A glycine in a loop of chorismate mutase is the most distinctive residue of this site: with no side chain, it leaves its backbone open to hydrogen bonds from both chains of the starting antibody Fv. Every structure and binding effect described here, however plausible, is computed rather than measured.

Target: MNNLRVHAVRGATTTKEDSEQEVLKETKRLLESVCDRNQITDEHQVISIFFTTTKDLQSCFPARAARKLGWTNTALMCAQEIDVEGAITKCIRIMIHYYSHLNHKPEPVYLNEAQSLRPDLNK

Starting design: VH: QVQLQQSGPRLVRPSQTLSLTCAISGDSVSDTEDWWSWIRQSPSRGLEWLGRTYYTDKWKNDYAVSVKSRITVNPDTSRNQFTLQLNSVTPEDTALYYCARDGGPENRVTFYYWGQGTLVTVSS VL: QSALTQPASVSGSPGQSITISCTGTSSDIGKWDVVTWYQQHPDKAPKVLLYIVDNRLSGVSSRFSGSKSGNTASLTISGLQAEDQADYHCSSFATGYLYVFGGGTKLTVL

Folding the sequences together gives this model.
Amino acid sequence: MNNLRVHAVRGATTTKEDSEQEVLKETKRLLESVCDRNQITDEHQVISIFFTTTKDLQSCFPARAARKLGWTNTALMCAQEIDVEGAITKCIRIMIHYYSHLNHKPEPVYLNEAQSLRPDLNK
Amino acid sequence: QVQLQQSGPRLVRPSQTLSLTCAISGDSVSDTEDWWSWIRQSPSRGLEWLGRTYYTDKWKNDYAVSVKSRITVNPDTSRNQFTLQLNSVTPEDTALYYCARDGGPENRVTFYYWGQGTLVTVSS
Amino acid sequence: QSALTQPASVSGSPGQSITISCTGTSSDIGKWDVVTWYQQHPDKAPKVLLYIVDNRLSGVSSRFSGSKSGNTASLTISGLQAEDQADYHCSSFATGYLYVFGGGTKLTVL
């Protein structure tokens, strides 16, 4: 068996508006994209998922998207991003801590307006 | 506290290279959270973004399509400055040139800090 | 020609409201919310008023507001004052995360 190590990966996306439907849809897309990109196929690989939203997203907890995907045993936490002047708006961020093989290299995912956080990765 | 101080010649002949320098104080040109741009302004075209340089894991550049074949923007970390070079200038390159700090990846307030401006005339 | 279209001039009397438009395409204003408005007085560099369409910088009067619909962003100045007389510019992200500016609007306070 290969040695397992703890890895962390980030992702971010934005919504068009503050609504439950938009928050859940975009969080689901982000979770699926991050997991697909990083070969996270089993909830037992996942230690925790940390979610943040910018202050202008108040319609629901983004962690509900993970529960709707069937992640019922994973530790989930939502928080608000610090309110820094000039920061991106309507933004959902995630950080996943997970087990993978030693040589795995985490691949972050940036969607929608959040692509502007890492234009060097999305060209 | 961030200040941008421009220098360079104010008269350039057609076909020559326009070169300008922007010295930075109160910040570092190699800060991964800041992007560094050149913008020019003329009565006929208004404000026109020309290009930028920025550091992530290496130095990168992006240039406006209209000048891409003629422009180079270079950092100078030892002097904490960045430069504009525009090759093969014509009288249509006559403008007031500004350097500016772009907000960068975590800050969307673009363009908050500006240099004092340098009026460059291109004529024989 | 600027990539974004603004009216060349707008005028209003003290106390009135005026609106300045900034029209682009589906590849700039229609795609990105990184839209910034600037005020520029004679012989000075532009100064940011609004970023991401409608966010005011601290210290900018609540008389300035912004909006966007489709490919058009708008700056509205309510309660017009003499010191509002200036040039106003818009900018947006465009394809490849480049920036484009409007041609500028001269506001005259009558």

That glycine is G86, and the Fv also covers a largely helical stretch from E113 to D120. Residues without a heavy-chain or light-chain label are the target's, and numbering is sequential along each chain. Each trial is compared with the parent, the best design so far.

## Trial 1: heavy-chain 60 and 109

Heavy-chain K60->W replaces a CDR-H2 lysine that forms a salt bridge with D120, and heavy-chain V109->I enlarges a CDR-H3 valine resting on G86. Our calculations indicate that the pair favors complex formation, and both swaps enter the parent. The tryptophan lies against D120 and K123, the isoleucine reaches E85 as well as G86, and the backbone of heavy-chain N61 gains a hydrogen bond to K123. Broader packing probably helps, though this trial cannot divide the credit.

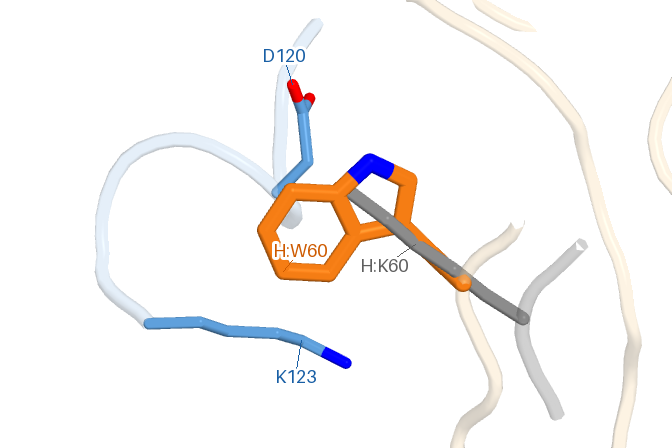
Heavy-chain K60->W, with the old side chain in gray, the new one in orange, and target residues D120 and K123 in blue. In every panel, a dashed line is a polar contact in that particular model; the text goes by what most predictions agree on, which may be fewer bonds.

## Trial 2: heavy-chain 105

Heavy-chain P105->V replaces a CDR-H3 proline that grazes L117. The binder is predicted to end up binding about as well as before, so the parent stays. Valine meets R118, and heavy-chain R108 gains a hydrogen bond to S116, but these contacts bring no clear benefit.

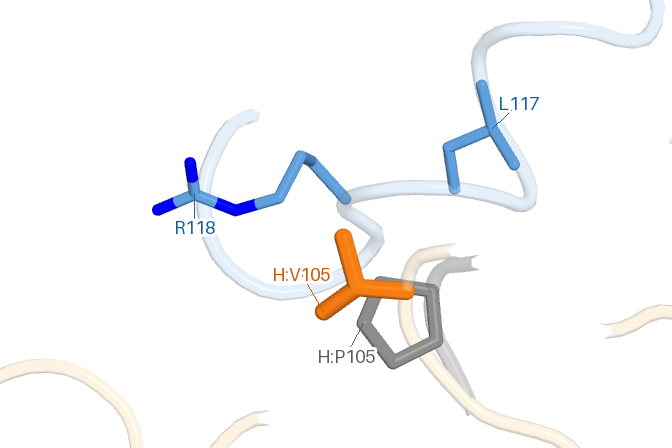
Heavy-chain P105->V beside L117 and R118.

## Trial 3: light-chain 34

Consider light-chain V34->I, in CDR-L1, where valine only brushes E113 and S116. It helps predicted binding and is carried forward. Isoleucine touches those residues just as lightly, while heavy-chain R108 gains its hydrogen bond to S116. The effect may be indirect, though that same bond appears without benefit in trial 2.

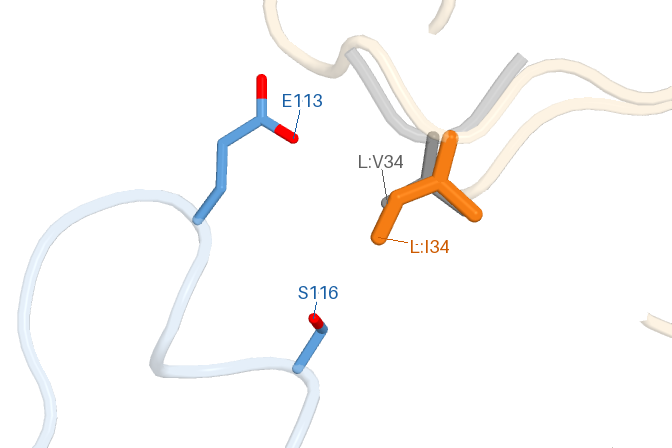
Light-chain V34->I beside E113 and S116.

## Trial 4: light-chain 51

Light-chain Y51->H replaces a framework tyrosine that lies against E85 and G86 and hydrogen-bonds to the G86 backbone. For this swap, computed binding is lower, and the tyrosine stays. Histidine still touches G86 but loses the bond and the E85 contact, and heavy-chain R108 loses its bond to S116. The smaller ring probably cannot match the reach of the tyrosine hydroxyl.

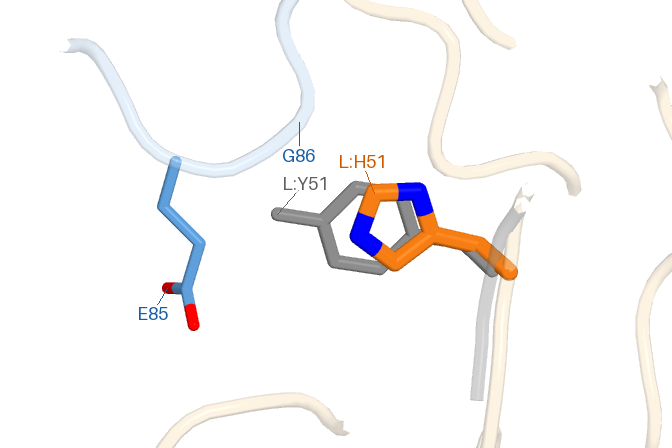
Light-chain Y51->H beside E85 and G86.

## Trial 5: light-chain 52

Light-chain I52->V shortens a CDR-L2 isoleucine nestled against I88 and T89. Our calculations indicate that this disfavors complex formation, so it is dropped. Valine loses I88 and scarcely reaches T89, suggesting that the extra carbon of isoleucine supplies useful nonpolar contact.

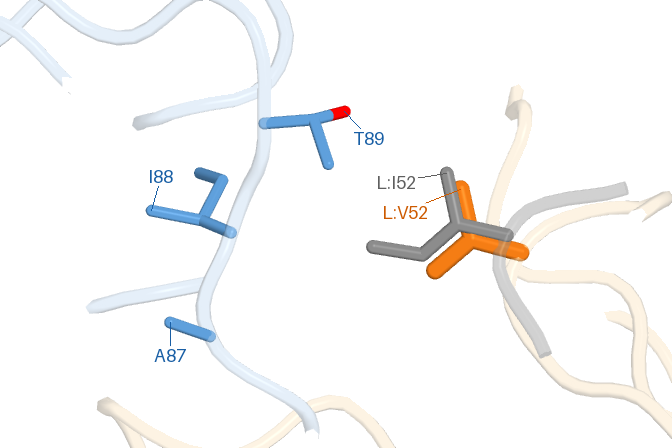
Light-chain I52->V beside A87, I88 and T89.

## Trial 6: heavy-chain 60

Heavy-chain W60->K restores lysine where tryptophan covers D120 and K123. The binder ends up with worse predicted binding, and tryptophan is retained. The salt bridge to D120 returns, but the K123 packing goes, as does a hydrogen bond from heavy-chain T56 to D120. With this position isolated, a broad ring appears to suit the patch better than a complementary charge.

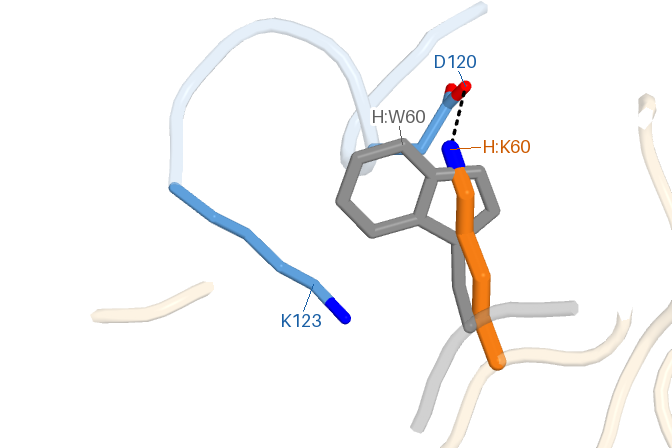
Heavy-chain W60->K beside D120 and K123.

## Trial 7: light-chain 51

Take light-chain Y51->S, which puts serine in place of the tyrosine touching E85 and bonded to G86. It hurts predicted binding severely and is dropped. The complex has no reliable modelled arrangement, so new contacts cannot be assigned. Serine keeps a hydroxyl, but presumably lacks the length and surface to stand in for tyrosine.

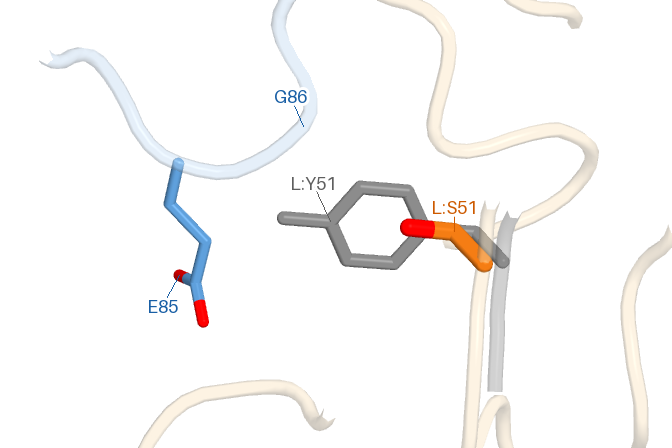
Light-chain Y51->S beside E85 and G86.

## Trial 8: heavy-chain 61 and light-chain 51

Heavy-chain N61->P changes a CDR-H2 residue whose backbone bonds to K123, while light-chain Y51->N removes the ring over E85 and G86. For the pair, computed binding is lower, and neither is kept. Proline preserves the K123 bond, and asparagine bonds to the G86 backbone without packing there. Heavy-chain R108 loses its bonds to G86 and S116, and light-chain S58 loses a bond to E85. The missing ring is a plausible cause, but proline may contribute.

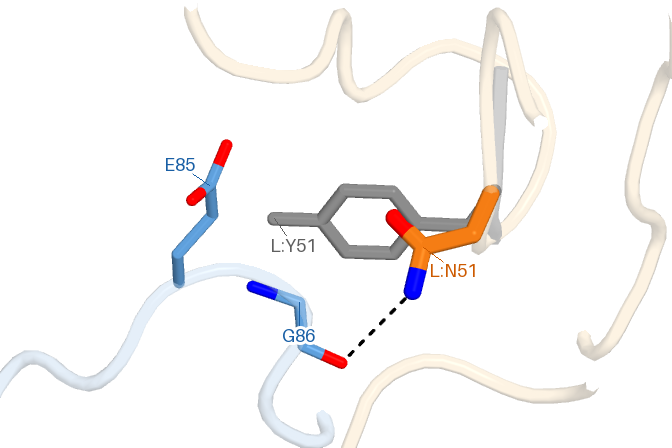
Light-chain Y51->N beside E85 and G86.

## Trial 9: light-chain 33

Light-chain D33->E lengthens a CDR-L1 aspartate whose backbone bonds to E113, with the two negative charges close together. Our calculations indicate that the swap is neutral toward complex formation, leaving the parent unchanged. Glutamate keeps the bond and rests against E113. A bond made through the backbone probably tolerates either acid.

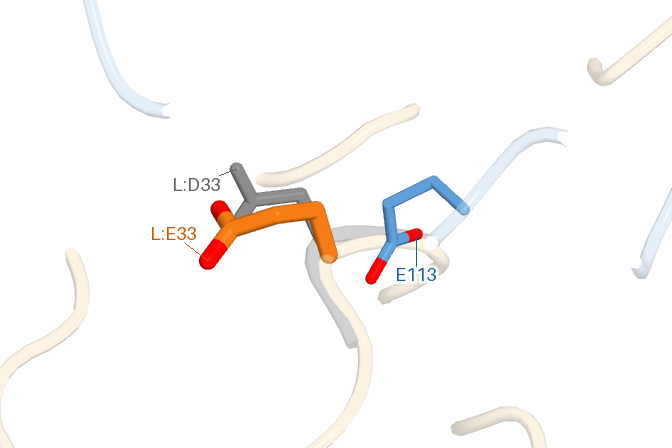
Light-chain D33->E beside E113.

## Trial 10: heavy-chain 52

Heavy-chain R52->S shortens a CDR-H2 arginine that only skims P119. The binder is predicted to end up binding far worse, so arginine stays. Serine makes no consistent target contact, light-chain Y97 lets go of Q115, and heavy-chain R108 loses its bond to S116. The arginine's own contact hardly explains so large a loss, and it may instead brace neighboring loops.

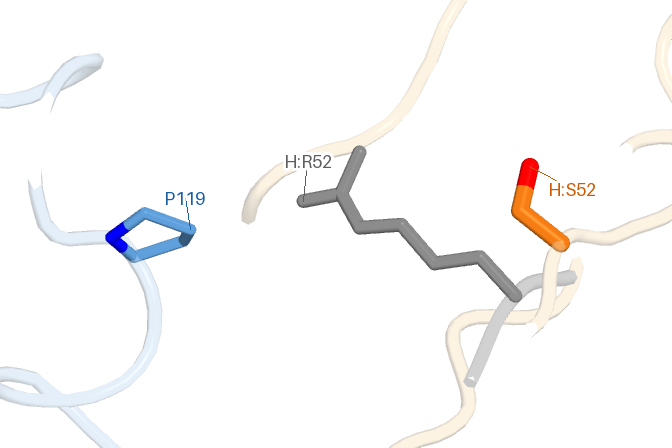
Heavy-chain R52->S beside P119.

## Trial 11: heavy-chain 108 and light-chain 56

Consider heavy-chain R108->K together with light-chain R56->Y. The first arginine, in CDR-H3, bonds backbone to backbone with G86, touches I88 and hydrogen-bonds to S116, while the second, in CDR-L2, grazes E85. The pair leaves predicted binding about the same and is not adopted. Lysine preserves those contacts and also leans on S116, and tyrosine remains peripheral. Another long, positive side chain seems able to do the same job in CDR-H3.

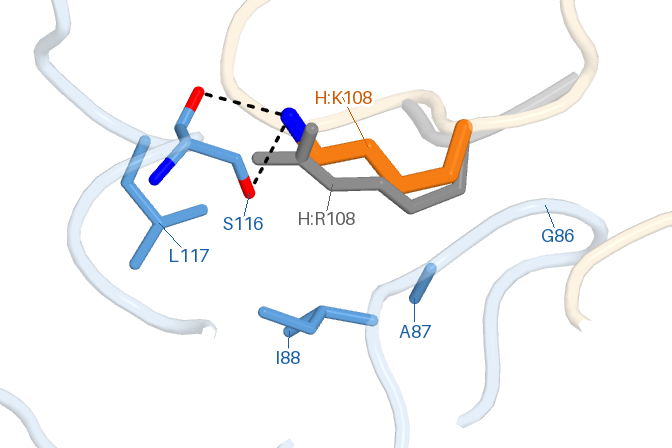
Heavy-chain R108->K beside G86, I88, S116 and L117.

## Trial 12: heavy-chain 107 and light-chain 97

Heavy-chain N107->Q extends a CDR-H3 residue touching G86. Light-chain Y97->W replaces a CDR-L3 tyrosine that lies against Q115, P119 and N122 and hydrogen-bonds to Q115 and N122. For these swaps, modelled binding is lower, and both are dropped. Glutamine adds contact with V84 and a bond to the E85 backbone, while tryptophan adds S116 but loses the tyrosine's bonds. The missing hydroxyl may outweigh the gains, although neither swap is tested alone.

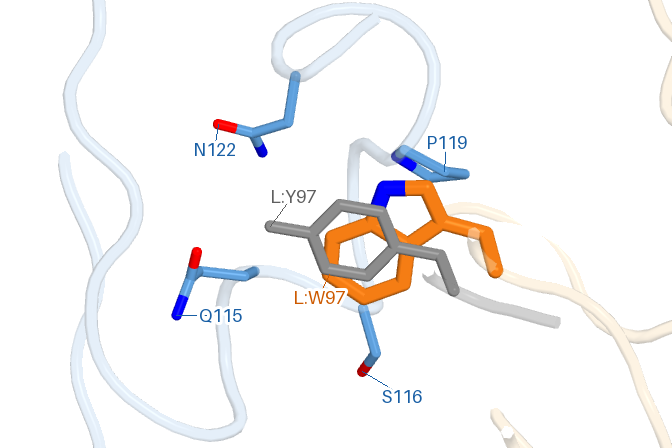
Light-chain Y97->W beside Q115, S116, P119 and N122.

## Trial 13: heavy-chain 105

Heavy-chain P105->T replaces the proline at the edge of L117. Our calculations indicate that it favors complex formation, and it joins the parent. Threonine settles against R118 and heavy-chain Y54 against P119, although heavy-chain R108 loses a bond to S116. Valine also reaches R118 without a gain, so threonine's polarity or a small loop shift may make the difference.

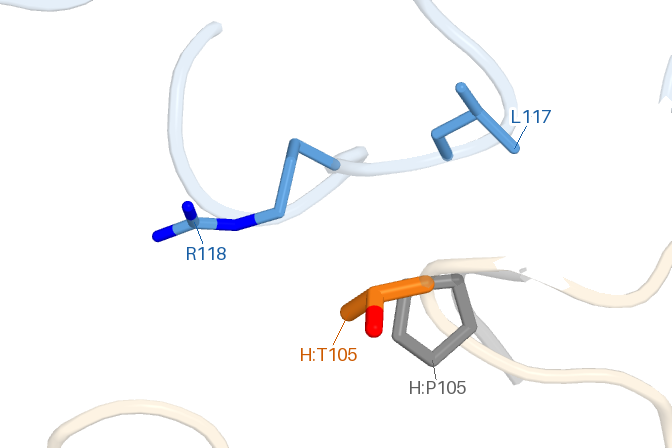
Heavy-chain P105->T beside L117 and R118.

## Trial 14: heavy-chain 35 and 108

Heavy-chain W35->I removes a CDR-H1 ring covering L117 and P119, and heavy-chain R108->I replaces the arginine lying along I88, S116 and L117. The binder ends up with worse computed binding, so the parent stands. The first isoleucine hardly reaches P119, and the second keeps only I88 and the backbone bond to G86. Heavy-chain T105 loses R118 and light-chain Y97 loses P119, though light-chain I52 gains T89. Thinner coverage of the helical stretch is the likely cause, from either swap or both.

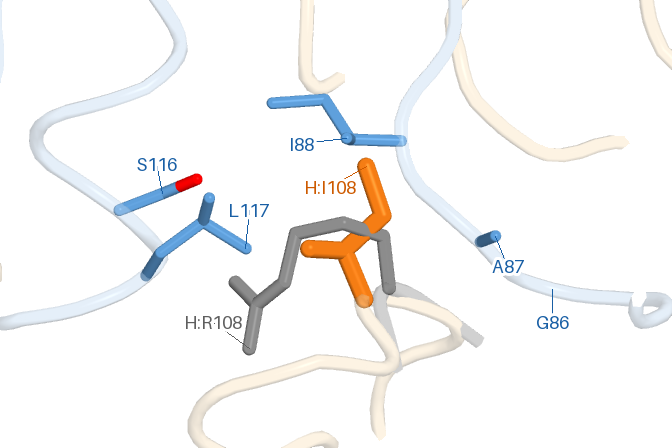
Heavy-chain R108->I beside G86, I88, S116 and L117.

## Trial 15: light-chain 32 and 58

Take light-chain W32->Y, where a CDR-L1 ring rests on E113 and Q115, with light-chain S58->N, where a CDR-L2 serine hydrogen-bonds to E85. Together they hurt predicted binding and are dropped. Tyrosine retains only E113, asparagine keeps the E85 bonds and adds packing, and heavy-chain Y54 loses a bond to K123. Uncovering Q115 may matter, but the swaps cannot be separated.

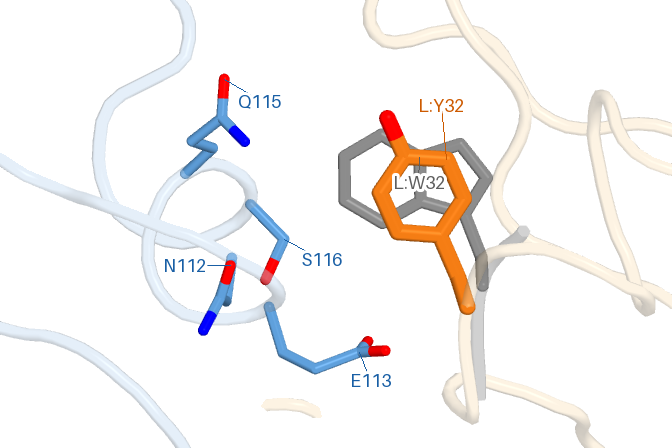
Light-chain W32->Y beside N112, E113, Q115 and S116.

## What the target wants

The best design carries heavy-chain K60->W, P105->T and V109->I with light-chain V34->I, and is predicted to bind far better than the start, with a confidently modelled interface.

Final design: VH: QVQLQQSGPRLVRPSQTLSLTCAISGDSVSDTEDWWSWIRQSPSRGLEWLGRTYYTDKWWNDYAVSVKSRITVNPDTSRNQFTLQLNSVTPEDTALYYCARDGGTENRITFYYWGQGTLVTVSS VL: QSALTQPASVSGSPGQSITISCTGTSSDIGKWDIVTWYQQHPDKAPKVLLYIVDNRLSGVSSRFSGSKSGNTASLTISGLQAEDQADYHCSSFATGYLYVFGGGTKLTVL

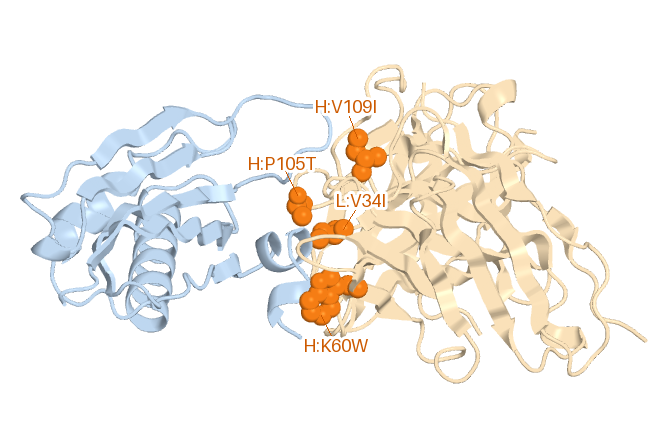
The whole final complex, with the target in pale blue, the binder in pale orange, and side chains that differ from the start as orange spheres.

At the G86 loop, the predictions favor tyrosine at light-chain 51, offering both a ring and a far-reaching hydroxyl, and isoleucine at light-chain 52 against I88. Heavy-chain 108 links this loop to S116, and a long arginine or lysine appears to suit it. Isoleucine fits at heavy-chain 109, though its own contribution is untested.

Along the helical stretch, they favor tryptophan at heavy-chain 60 and threonine at heavy-chain 105, with heavy-chain R52 and light-chain I34 probably giving indirect support. Paired swaps suggest, less firmly, keeping heavy-chain W35 and light-chain W32 and Y97. The predictions argue against shrinking these side chains, trading the ring over D120 for a salt bridge, or treating a residue as dispensable because it has little direct contact with the target.